User: The target is a DUF6922 domain-containing protein from the Microgenomates group: MRSSQNKIPPFLQGVLWSTKIENLDPRDDKIYIINQVLSYGSLSMIKWLFQTYPKETICDVFLHHPIKDYFPSRFNLVKNYLLKLENRNLDPKSYVKNIPRNFR

The starting nanobody, numbered sequentially, is: QVQLQESGGGLVQAGGSLRLSCAASGHTSSINASGWFRQAPGKEREFVGAINLRDGSTSYADSVKDRFTISRDNAKNTVYLEMNNLKPEDTAVYYCAAQRYSYDYPVKYSPTTYWGQGTQVTVSS

In silico complex, binder last:
Amino acid sequence: MRSSQNKIPPFLQGVLWSTKIENLDPRDDKIYIINQVLSYGSLSMIKWLFQTYPKETICDVFLHHPIKDYFPSRFNLVKNYLLKLENRNLDPKSYVKNIPRNFR
Amino acid sequence: QVQLQESGGGLVQAGGSLRLSCAASGHTSSINASGWFRQAPGKEREFVGAINLRDGSTSYADSVKDRFTISRDNAKNTVYLEMNNLKPEDTAVYYCAAQRYSYDYPVKYSPTTYWGQGTQVTVSS
């Protein structure tokens, strides 16, 4: 498995939960990896993400390949503080998972 | 069009055990993975554990690794979370999730994720 030698650290397995880490390629699976870490990752996982991918690449995935899995505070953190997109008009409906009333 | 229904939540004393169930219905044939997440009031959703439905492999958050076990019953389209040695910090709403990769385009490009409505687990000290 040639891709496994450039593999994703094992501590990410929990956030990249739908498949085994050794089956992921950081290049070919970047959209999955970036979206999962931005929406579910710990701060240390987010640090790894920005050390692994250029900020431009992370931003491109966030803007053009969104997932609808964010908690509202996480969406705000990623958009406005991590990616500095405070002046960009983004529709939260493309990012924020609807939270049933009994969760709040 | 996949519906997920959690059950088995409740109140339990610290040190106790619970088993949560996540029953899937609808178009379940392409579901590749199932996972459990939890959210305490005022906190972000946190990964608990997952199972790959193709090969049965499991993974867990460090905070639950020795205490929680995920299993499945394919005949019932149901995934379980067995929680042992529960602690007050395990108190949260627990959600199951299922992911489906689209095989019409690149397999790992953007999976579709389905979420349940959640079941409350409360661990008293």

All structures and binding outcomes here are computed predictions, not measurements.

Would G35D+K108A bind better or worse than the starting nanobody?

Expert: Worse, by prediction. The mutations make CDR1 and CDR3 more negative, but neither sequence docks convincingly, so contacts offer no explanation. The start remains the reference.

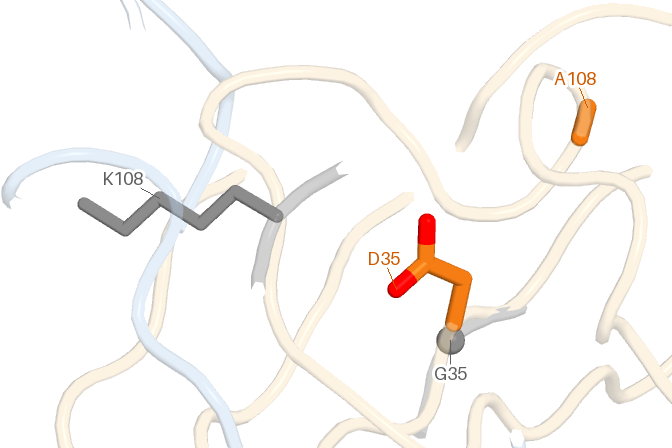
G35D and K108A, old binder overlaid on the new pose; close-ups show old side chains gray, new ones orange and target residues blue, though none is near enough here. Dashes in these pictures mark polar contacts in a single prediction; a bond that most other predictions lack is treated as absent in the text.

User: Is N52T+Y109G a stronger binder, a weaker one, or no change?

Expert: A stronger one, as modelled. A credible complex appears, with T52 in CDR2 grazing target S18 and T19, and G109 in CDR3 grazing target I31. Removing the tyrosine may make room, though either mutation could be responsible. This becomes the reference.

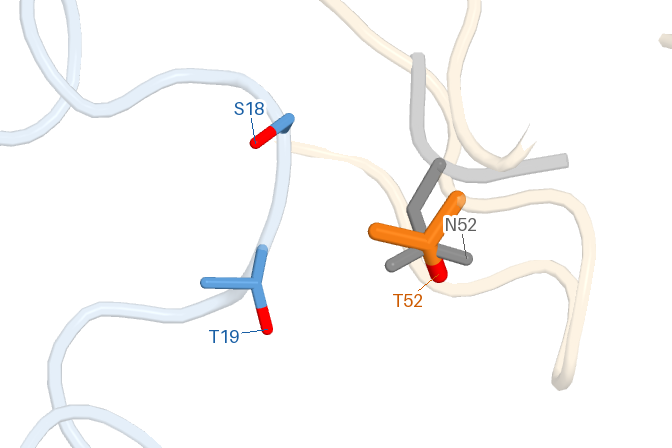
N52T with target S18 and T19.

User: Does Q99R+Y101F hold on as well as the reference?

Expert: No, it is predicted to hold far less well. In CDR3, Q99 lies against target W17 and S18 and hydrogen-bonds to S18, while Y101 makes no lasting contact. The mutant has no reliable placement, perhaps because arginine fits poorly there.

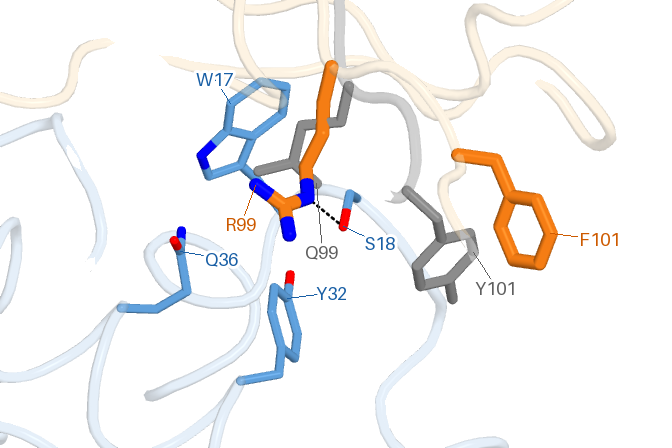
Q99R and Y101F with target W17, S18, Y32 and Q36.

User: Before I order N32Y+P111Y, does it hurt binding?

Expert: No, it is expected to help. Binder position 32 still only brushes target S18. Where P111 meets just target Y32, Y111 also reaches Q36 and I67 and hydrogen-bonds to Q36, a plausible source of the gain. The binder shifts, and its T52 bonds to the target's S18 backbone, while its A33 leaves W17 and its Q99 loses packing with S18. Both mutations carry forward.

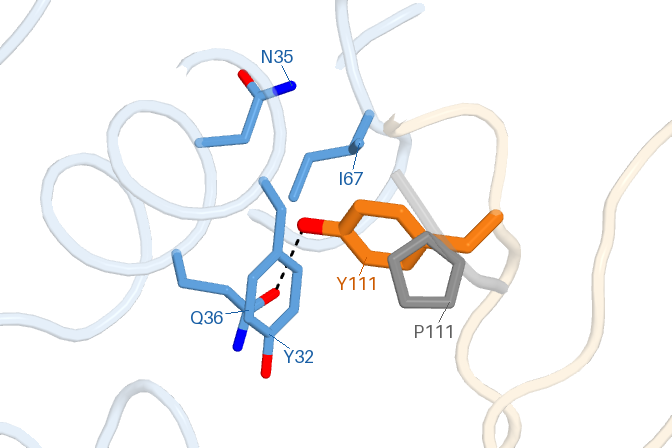
P111Y with target Y32, N35, Q36 and I67.

User: What is the effect of S34A+Y111L?

Expert: Strongly negative, in the prediction. Position 34 in CDR1 skims target W17 either way. L111 keeps target Y32 but loses I67 and Q36, hydrogen bond included, suggesting that leucine cannot replace the ring's reach.

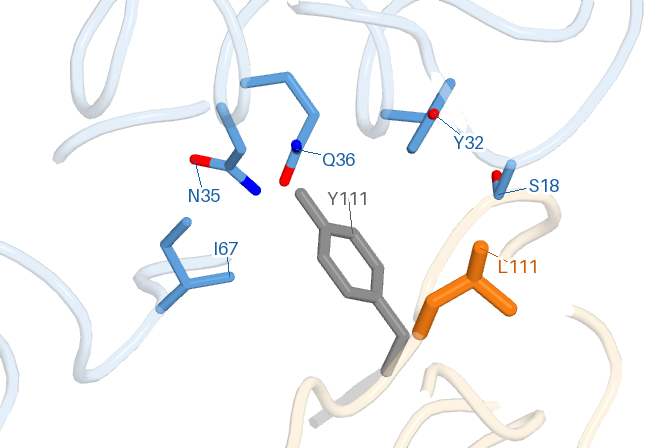
Y111L with target S18, Y32, N35, Q36 and I67.

User: Is binding preserved in Q99R+K108R?

Expert: No, predicted binding falls sharply. R99 keeps glutamine's contacts with target W17 and S18 and adds a hydrogen bond to Q36, while R108 keeps the salt bridge to target D29. These contacts do not explain the drop.

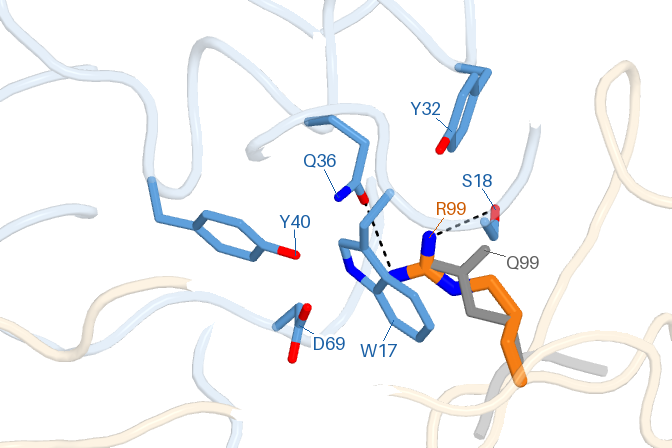
Q99R with target W17, S18, Y32, Q36, Y40 and D69.

User: Would G35D+K108R bind better or worse than the reference?

Expert: Far worse, as computed. In the reference, G35 lightly touches target W17 and K108 pairs with target D29; the mutant finds no dependable pose. A charged aspartate may sit badly beside the tryptophan ring.

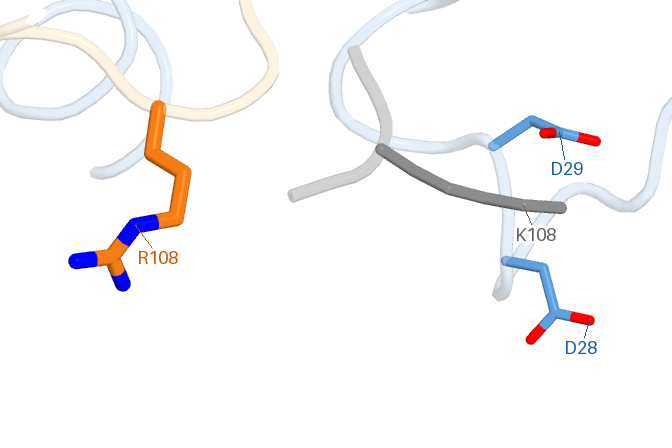
K108R overlaid on the earlier pose, with target D28 and D29.

User: Sort G109Y+Y111P: stronger, weaker or unchanged?

Expert: Much weaker, by prediction. These reversions put bulk back near target I31 and remove the ring that meets target Y32, Q36 and I67. No convincing complex remains, and either mutation could contribute.

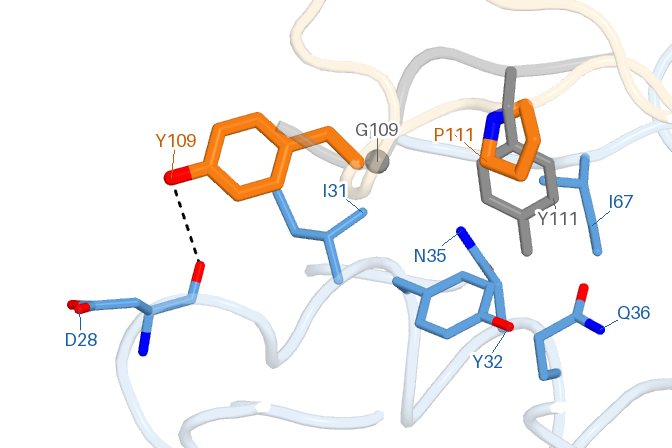
G109Y and Y111P with target D28, I31, Y32, N35, Q36 and I67.

User: Does Y32H+G35V hold on as well as before?

Expert: No, its modelled hold is far weaker. H32 and V35 turn glancing contacts with target S18 and W17 into closer packing, but the binder moves. Its T52 switches from the S18 backbone to that of W17, and its A97 loses W17. Valine may be crowding the tryptophan.

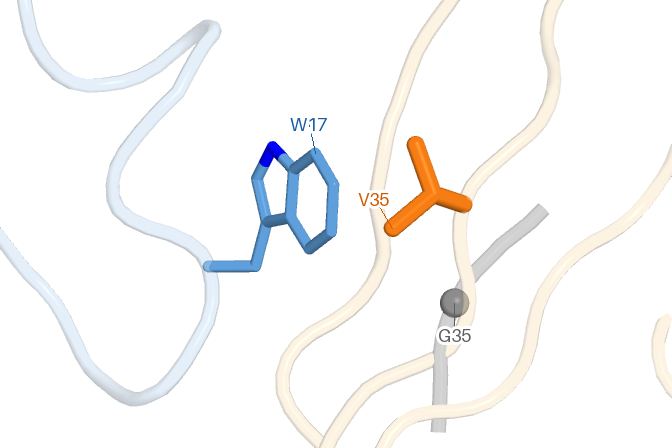
G35V with target W17.

User: Would Y101F+K108T hurt binding?

Expert: No, it is predicted to help. Without the hydroxyl, the previously unengaged ring at 101 settles against target S18 and Y32. T108 gives up the salt bridge to target D29 for a backbone hydrogen bond to H65. Binder Y105 now bonds to D29, binder Y32 leans on S18, and Y111 adds target N35. Neither mutation can take sole credit, and the pair joins the reference.

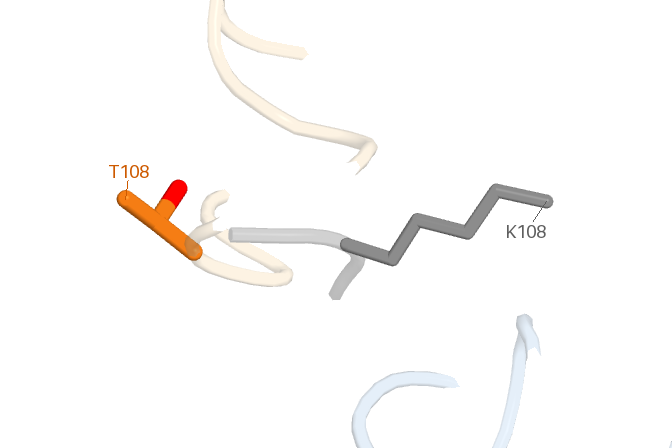
K108T, old binder overlaid on the new pose, with no target residue near enough to draw.

User: What does Y32N+Y111L do to binding?

Expert: The computed effect is very negative. The binder loses the rings that meet target S18 and the patch of target Y32, N35, Q36 and I67, and it no longer docks credibly. Both N32 and L111 appear in earlier docked mutants, so the losses may compound.

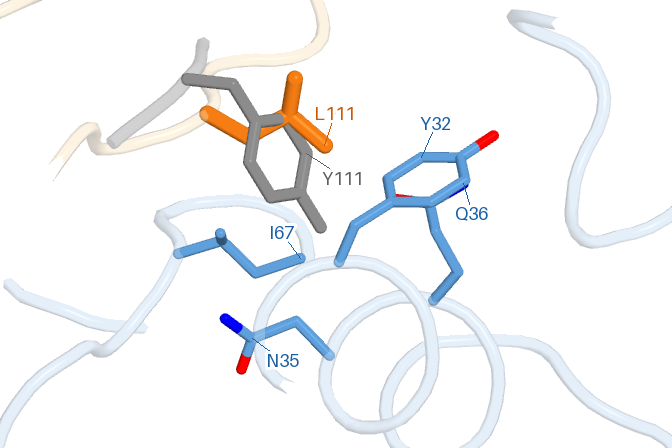
Y111L with target Y32, N35, Q36 and I67.

User: Is binding preserved in G35E+Y111F?

Expert: No, it is predicted to drop greatly, with no trustworthy pose. Glutamate puts a charge where glycine skims target W17, and phenylalanine lacks the hydroxyl that can bond to target Q36. Either could matter.

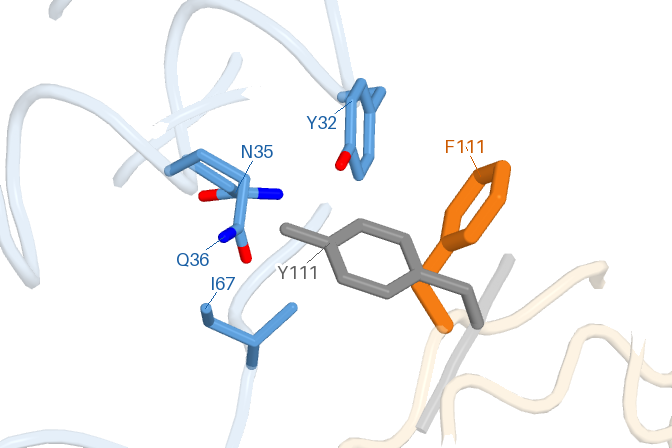
Y111F overlaid on the earlier pose, with target Y32, N35, Q36 and I67.

User: Is S34A+Y105A better or worse than the reference?

Expert: Worse, as modelled. Position 34 still skims target W17, but A105 loses the tyrosine's bond to target D29 and its packing with target Y32. Binder F101 also leaves that Y32, and T108 loses H65, so Y105 may brace CDR3.

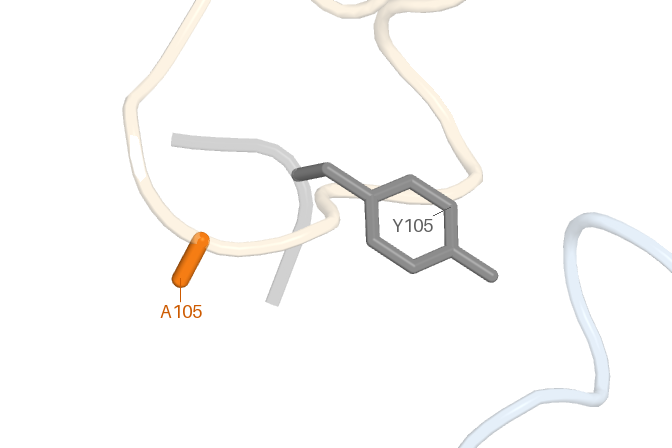
Y105A, old binder overlaid on the new pose, with no target residue near enough to draw.

User: Where does Y32S+G109S fall: stronger, weaker or unchanged?

Expert: Far weaker, by prediction. S32 loses target S18, while S109 merely brushes target I31 and H65. Hydrogen bonds from binder T52, Y105 and T108 disappear, suggesting that these small contact sites influence how the loops sit.

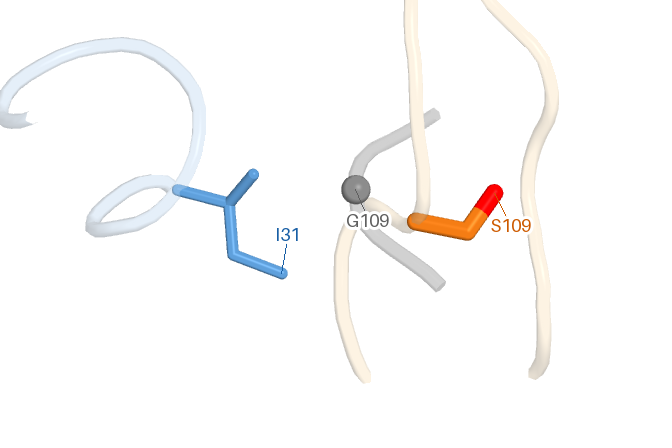
G109S with target I31.

User: Does Y105E+Y111F keep its hold?

Expert: No, the expected hold is much poorer. E105 loses target D29 and Y32, and D29 may repel it. F111 keeps the tyrosine's packing but not its hydrogen bond to target Q36. A new contact between binder R45 and target F103 does not compensate.

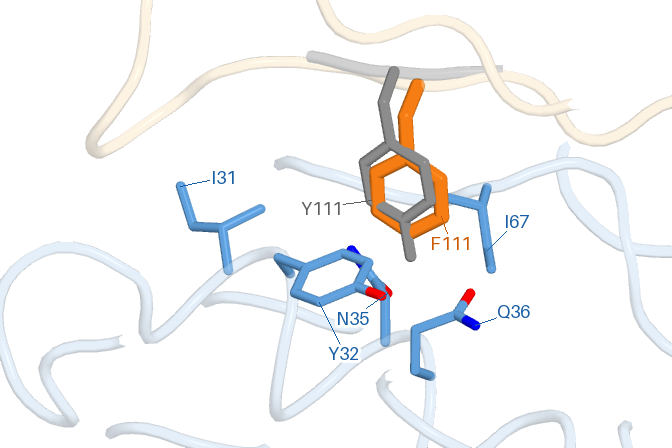
Y111F with target I31, Y32, N35, Q36 and I67.

User: Before I order T52R+G109F, does it hurt?

Expert: Yes, predicted binding suffers badly. R52 trades the bond to the target's S18 backbone for one to W17's and lies along S18, T19 and K20. F109 presses against target I31 and Y32. Meanwhile binder S59 loses target Q13, and Y105 and T108 lose their hydrogen bonds, so the added bulk probably displaces useful contacts.

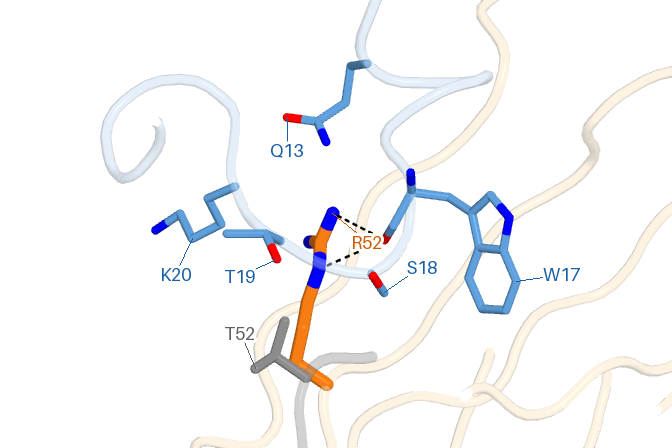
T52R with target Q13, W17, S18, T19 and K20.

User: Which design is best overall, and what does this target want?

Expert: The best is N32Y+N52T+Y101F+K108T+Y109G+P111Y, predicted to bind far better than the start, with a confidently modelled interface: QVQLQESGGGLVQAGGSLRLSCAASGHTSSIYASGWFRQAPGKEREFVGAITLRDGSTSYADSVKDRFTISRDNAKNTVYLEMNNLKPEDTAVYYCAAQRFSYDYPVTGSYTTYWGQGTQVTVSS

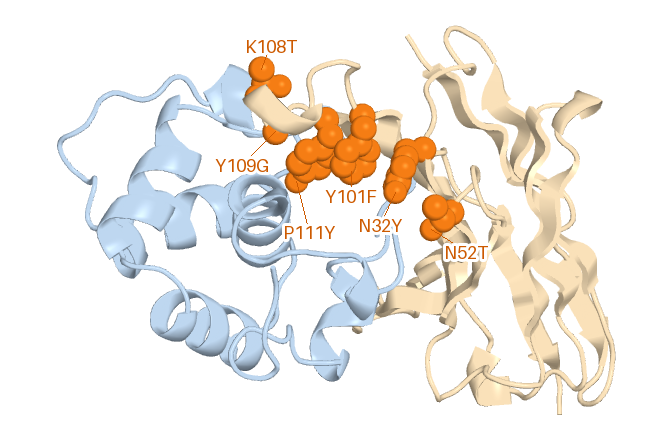
The final complex, target pale blue and binder pale orange, with side chains that differ from the start as orange spheres.

The predictions favor aromatic CDR3 residues around target Y32. These are phenylalanine at 101, tyrosine at 105 bonding to target D29, and tyrosine at 111 covering target N35, Q36 and I67 and bonding to Q36. Binder Q99 bonds to target Y32 and Q36.

Target W17 is favored in a nonpolar cradle of binder F37, F47, A50 and A97, with Q99 alongside and glycine at 35. Target S18 is met by binder Y32 and A33, with a compact threonine at 52 bonding to its backbone. Binder T108 reaches target H65 through its backbone, and framework W115 bonds to target Y40 and D69.

Because mutations come in pairs, individual preferences remain inferences. The predictions argue against side chains at binder 35 or 109, arginine at 52, 99 or 108, alanine at 34, and replacing the tyrosines at 32, 105 or 111.